Interviewer: A tryptophan juts from a helix of the target, with several binder side chains gathered around it. What protein is this?

Designer: A class I SAM-dependent methyltransferase from Streptomyces, or possibly one domain of it, paired with a 67-residue minibinder. Every structure and every effect on binding here is computed by a predictive model, not measured.

Interviewer: The target sequence is: MSLDALQYAPDRFAAARQALRILKPGGRLVLTGWHPHTPGDGRLPLRHRHTDWRRVLRAAGFTDAHCASAPAWGAAYQGIYRTVLSLHAEPGSALAGLQGEARRRLPTAHLLHRVAVTAVRS

The starting binder is: SDDVVPVELDDDGDDFIIAVDDDSVTVEELEEAIEKYAKKNGISEKAVLRNKLLLEANKPEFEELLS

That tryptophan is the target's Trp73. What do the binder substitutions D14M and E61F do?

Designer: Asp14, in a binder loop, hydrogen-bonds to target Trp34 and His48, while Glu61, on the binder's second helix, rests against Trp73. The pair is computed to be unfavorable. Met14 keeps some packing and Phe61 adds target Ala70, but that may not repay the lost side-chain hydrogen bonds.

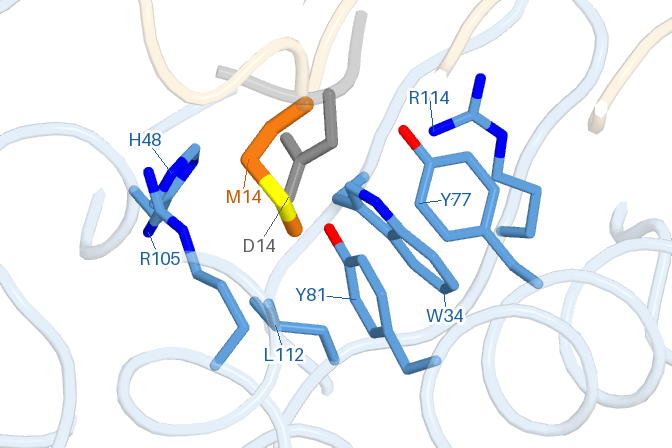
D14M beside target Trp34, His48 and Arg105, with the old side chain gray, the new one orange and target residues blue. Each close-up shows one of several predicted models, with close polar atoms joined by dashes; the description keeps to bonds found in a majority of the models.

Interviewer: And F62Y with L66R?

Designer: On the same helix, Phe62 touches target Thr32 and Trp73, and Leu66 touches Val30 and Arg28. The modelled interface deteriorates sharply. The binder cannot be placed reliably, so I can only infer that this largely nonpolar patch resists a hydroxyl, a charge or both.

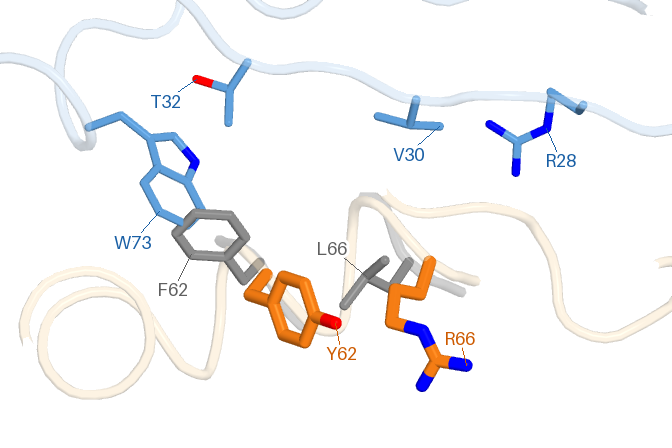
F62Y and L66R with target Arg28, Val30, Thr32 and Trp73.

Interviewer: What about D22L and E61R?

Designer: Loop residue Asp22 grazes target Arg28, and Glu61 lies on Trp73. This design is less likely to bind, by the model. Leu22 finds no steady partner, and Arg61 meets target Ala72 and Trp73. The binder shifts and its Asp15 loses a salt bridge to target Arg47, a possible cause.

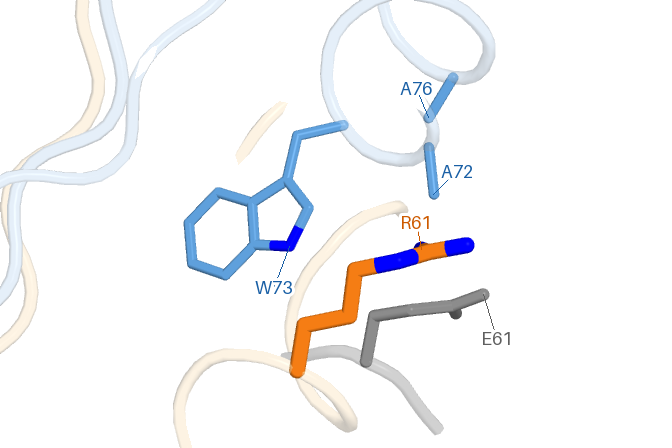
E61R with target Ala72, Trp73 and Ala76.

Interviewer: How do L53T and F62L fare?

Designer: Helix residue Leu53 contacts target Ile80, and Phe62 spans Thr32 and Trp73. The modelled interface deteriorates. Thr53 still reaches Ile80, but Leu62 loses Thr32. The smaller side chains probably fill the space less well.

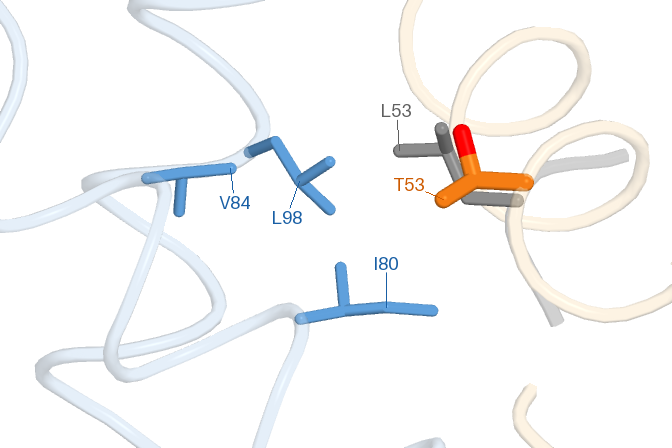
L53T with target Ile80, Val84 and Leu98.

Interviewer: What happens with F16M and I18L?

Designer: Both sit on the binder's second strand, where Phe16 pairs backbones with target Thr32 and Ile18 with Val30, each also packing against its partner. The change is computed to be favorable, and this becomes the working design. Both pairings survive, although Met16 gives up its packing. Binder Gly13 gains backbone hydrogen bonds to target Trp34 and Tyr77, so the strand and its adjoining loop may settle better.

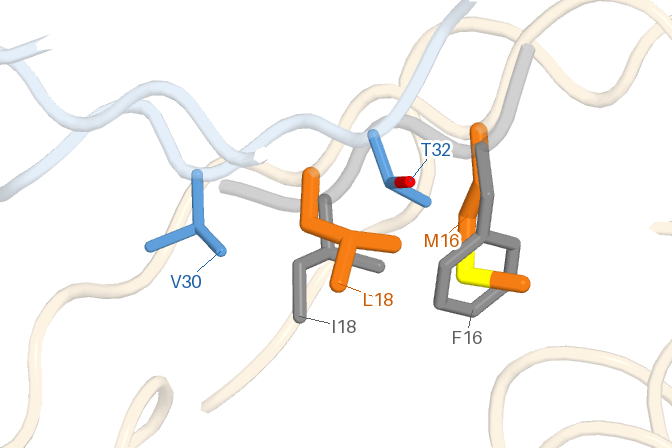
F16M and I18L with target Val30 and Thr32.

Interviewer: From there, V20A and R50V?

Designer: Strand residue Val20 covers target Arg28 and Val30. Helix residue Arg50 lies along target Tyr77 and Leu98 and forms a salt bridge with Glu101. By the model, binding becomes far less likely. Ala20 keeps only its backbone bond and Val50 only the Leu98 contact, suggesting a cost in both packing and charge pairing.

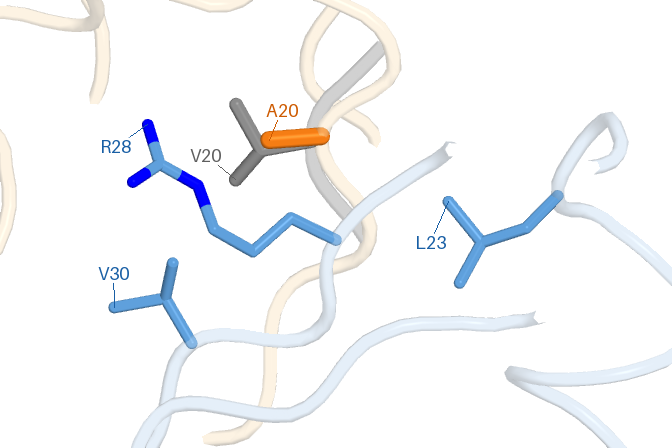
V20A with target Leu23, Arg28 and Val30.

Interviewer: Suppose V20A comes with D15E instead?

Designer: Asp15, on the strand, leans on target Trp53, and Val20 again covers Arg28 and Val30. The result is computed to be unfavorable. Glu15 gains salt bridges to target Arg12 and Arg47, but Ala20 again sheds its packing, which may outweigh them.

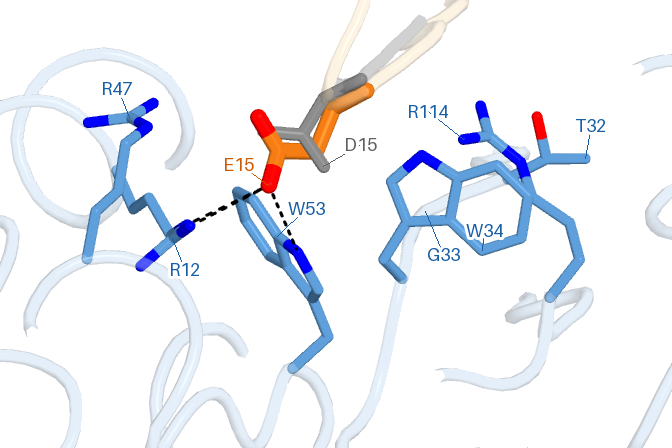
D15E with target Arg12, Arg47 and Trp53.

Interviewer: What of I17A and E61K?

Designer: Ile17 reaches from the strand to target Leu29, Leu31 and Trp53, while Glu61 touches Trp73. The modelled interface deteriorates greatly. Lys61 retains its contact, but Ala17 reaches only Leu31, probably leaving a hydrophobic hollow underfilled.

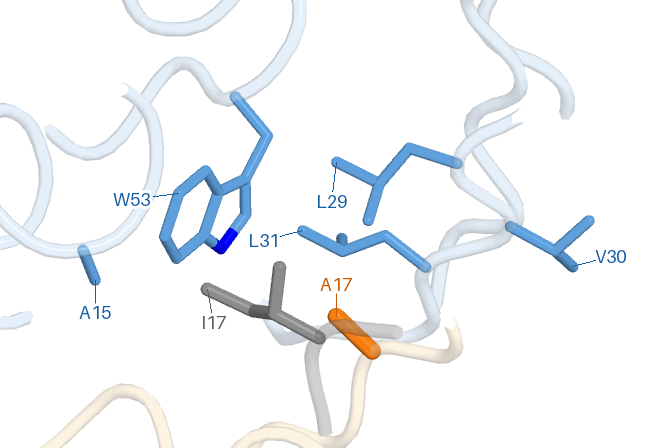
I17A with target Leu29, Leu31 and Trp53.

Interviewer: And D11Y with F62L?

Designer: The binder's Asp11, in a loop, only brushes target Glu101, and Phe62 sits against Trp73. This design is computed to be strongly unfavorable. The new residues keep those same contacts, which explains little. Binder Leu18 and Val20 both lose their packing against target Val30, so the effect may be indirect.

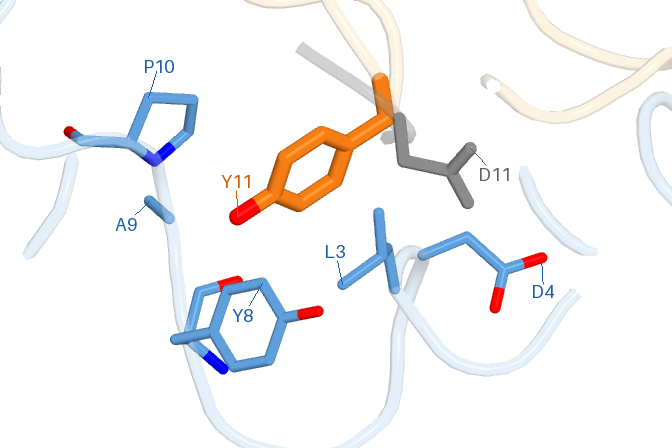
D11Y with target Leu3, Asp4, Tyr8, Ala9 and Pro10.

Interviewer: What comes of D15M and L54F?

Designer: Asp15 touches target Trp53, and helix residue Leu54 touches Ala76, Tyr77 and Ile80. The modelled interface improves, and both substitutions join the working design. Met15 stays on Trp53, while Phe54 contacts Trp73, Ala76 and Tyr77. Either could help by laying more nonpolar surface against the target's aromatic rings.

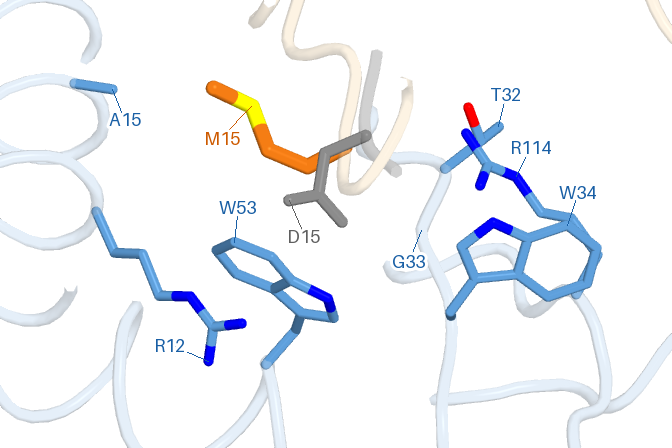
D15M with target Arg12, Ala15 and Trp53.

Interviewer: How about E45I and L65Y?

Designer: Early in the helix, Glu45 touches target Ala94. Near its other end, Leu65 nestles among target Val30, Trp73 and Ala116, with its backbone bonded to Arg28. The design is much less likely to bind, by the model. Ile45 keeps Ala94, but Tyr65 moves toward target His66, Ala68 and Thr118. Its new hydrogen bonds may not make up for leaving Arg28, Val30 and Trp73.

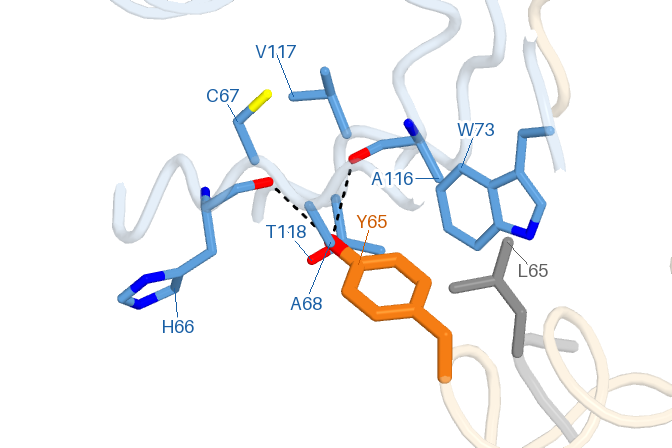
L65Y with target His66, Ala68, Ala116 and Thr118.

Interviewer: What do I17E and E45P do?

Designer: Ile17 now sits among target Ala15, Leu29 and Leu31, with Glu45 on Ala94. The pair is computed to be highly unfavorable, and no dependable arrangement of the complex emerges. Burying a carboxylate is a plausible cause, though proline could also disturb the helix.

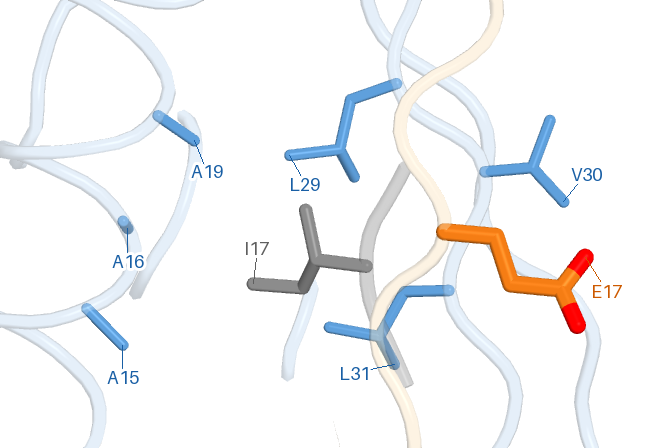
I17E with target Ala15, Leu29 and Leu31.

Interviewer: And D14N with V20K?

Designer: Asp14 now pairs backbones with target Trp34, touches His48 and forms salt bridges with Arg47 and Arg105. Val20 pairs backbones with target Arg28. Here the modelled interface deteriorates. Asn14 turns toward target Gly33 and Trp53, and Lys20 has no stable contact. Lost salt bridges and frayed strand pairing could each contribute.

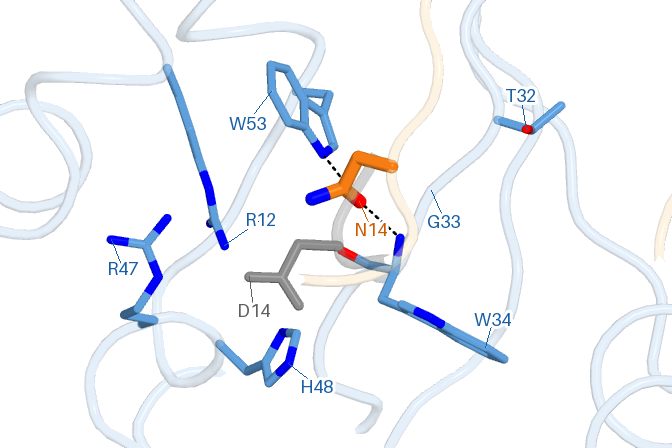
D14N with target Gly33, Trp34, Arg47 and Trp53.

Interviewer: Where do M15Y and F54L lead?

Designer: Met15 lies on target Trp53, and Phe54 on Trp73, Ala76 and Tyr77. Binding is about equally likely, by the model, so the working design stays. Tyr15 adds target Arg12 and Ala15, while Leu54 trades Trp73 for Ile80. Both positions may accept various bulky side chains, or a gain may cancel a loss.

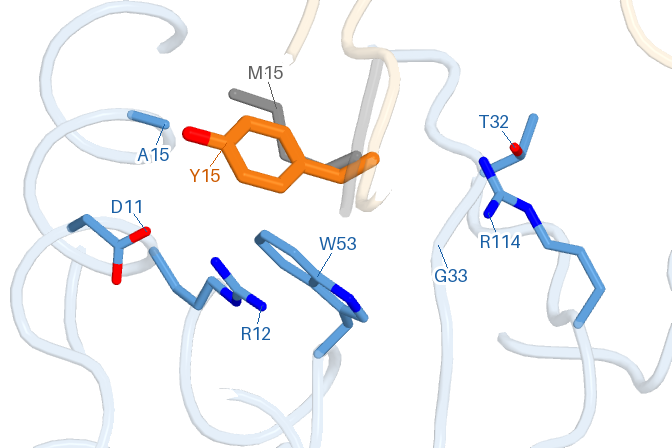
M15Y with target Arg12, Ala15 and Trp53.

Interviewer: What about L18I and E45D?

Designer: Leu18 pairs with and packs against target Val30, and Glu45 touches Ala94. This design is more likely to bind, by the model, and becomes the working design. The restored Ile18 and the new Asp45 keep the same partners, so the cause is unclear. Binder Asp21 gains contact with target Leu23 and a backbone bond to Arg28, perhaps securing the strand's end.

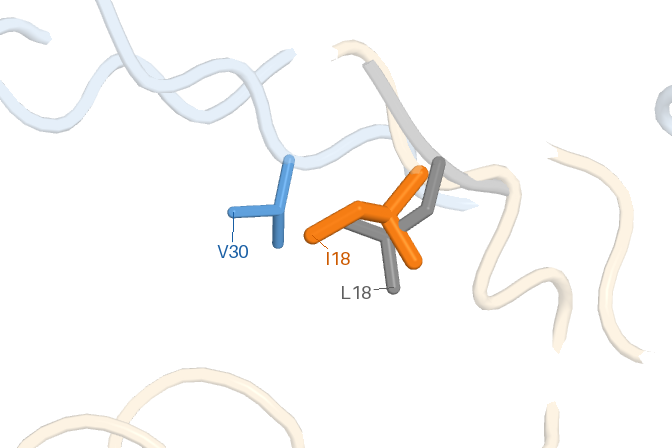
L18I with target Val30.

Interviewer: How do D14N and D21K compare with that?

Designer: Asp14 engages target Trp34, Arg47 and His48, while Asp21 holds Leu23, Lys24 and Arg28. The modelled interface deteriorates severely. Asn14 hydrogen-bonds to target His48 and Arg105 but has no salt bridge, and Lys21 merely skims the surface. The strand probably loses anchoring at both ends.

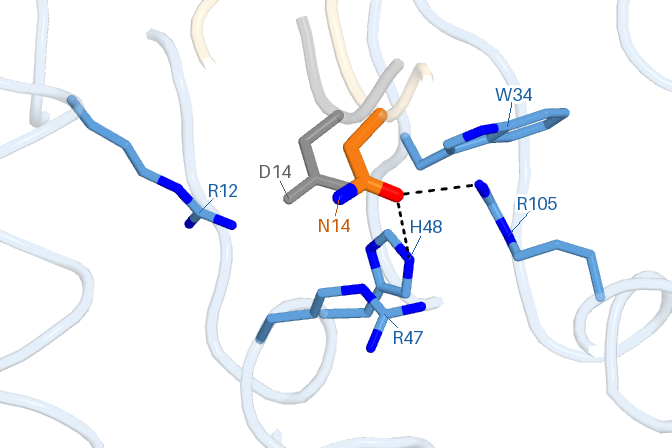
D14N with target Arg47, His48 and Arg105.

Interviewer: And D14N alongside K46R?

Designer: Asp14 has its salt bridge to target Arg47. Helix residue Lys46 has one to target Glu101 and lies over Ala94, Gly97 and Leu98. The combination is computed to be very unfavorable. Arg46 keeps all of those but Ala94, whereas Asn14 leaves Arg47 for Trp53, making the lost charge the likelier cause.

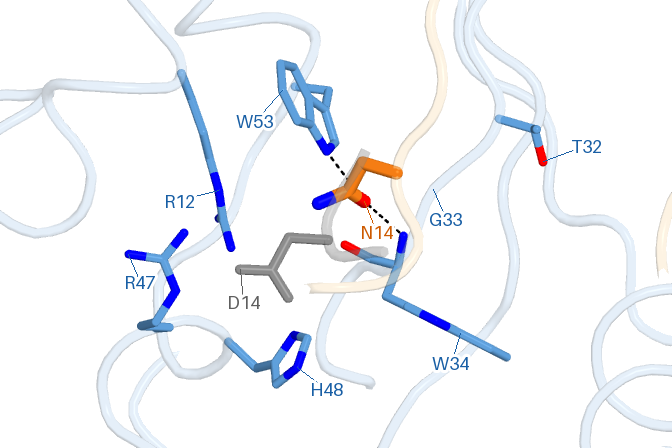
D14N with target Gly33, Arg47, His48 and Trp53.

Interviewer: What if D14N comes with A19I?

Designer: Asp14 starts from the same contacts, and strand residue Ala19 touches target Leu23. By the model, this design is far less likely to bind. Asn14 again turns to Trp53, and Ile19 exchanges Leu23 for target Arg28. The missing charge may matter, as may the extra bulk, since D14N never appears alone.

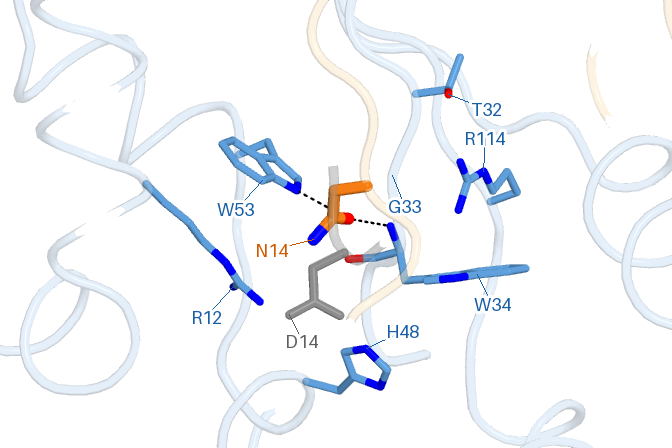
D14N with target Gly33, Trp34 and Trp53.

Interviewer: Which design comes out best overall?

Designer: The one carrying D15M, F16M, E45D and L54F, with Ile18 as it began. It is far more likely to bind than the start, by the model, and its interface is predicted with confidence.

Its sequence is: SDDVVPVELDDDGDMMIIAVDDDSVTVEELEEAIEKYAKKNGISDKAVLRNKLFLEANKPEFEELLS

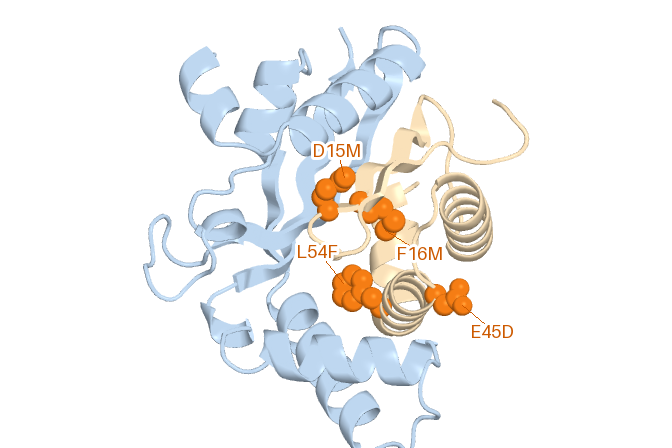
The whole final complex, with the target pale blue, the binder pale orange and the side chains that differ from the start as orange spheres.

Interviewer: So what does this target want from a binder?

Designer: The substitutions come in pairs, so preferences at single positions are inferences. The predictions favor a binder strand whose residues 16 to 21 pair with the target's backbone at Thr32, Val30 and Arg28. Its side chains are mostly nonpolar: methionine at 15 and 16, isoleucine at 17 against target Leu29 and Leu31, branched residues at 18 and 20, and a small one at 19. Aspartates flank it, Asp14 facing target Arg47 and Asp21 beside target Lys24.

On the binder's helix, they favor positive charges at 46 and 50 for target Glu101, leucine at 53 for Ile80, and a large hydrophobic residue at 54 near Trp73 and Tyr77. Binder Phe62, Leu65 and Leu66 cover the patch running from target Trp73 to Val30. The predictions weigh against shrinking the side chains at 17, 20, 50 or 62, putting charges or hydroxyls into the nonpolar contacts, and removing the negative charge at 14 or 21.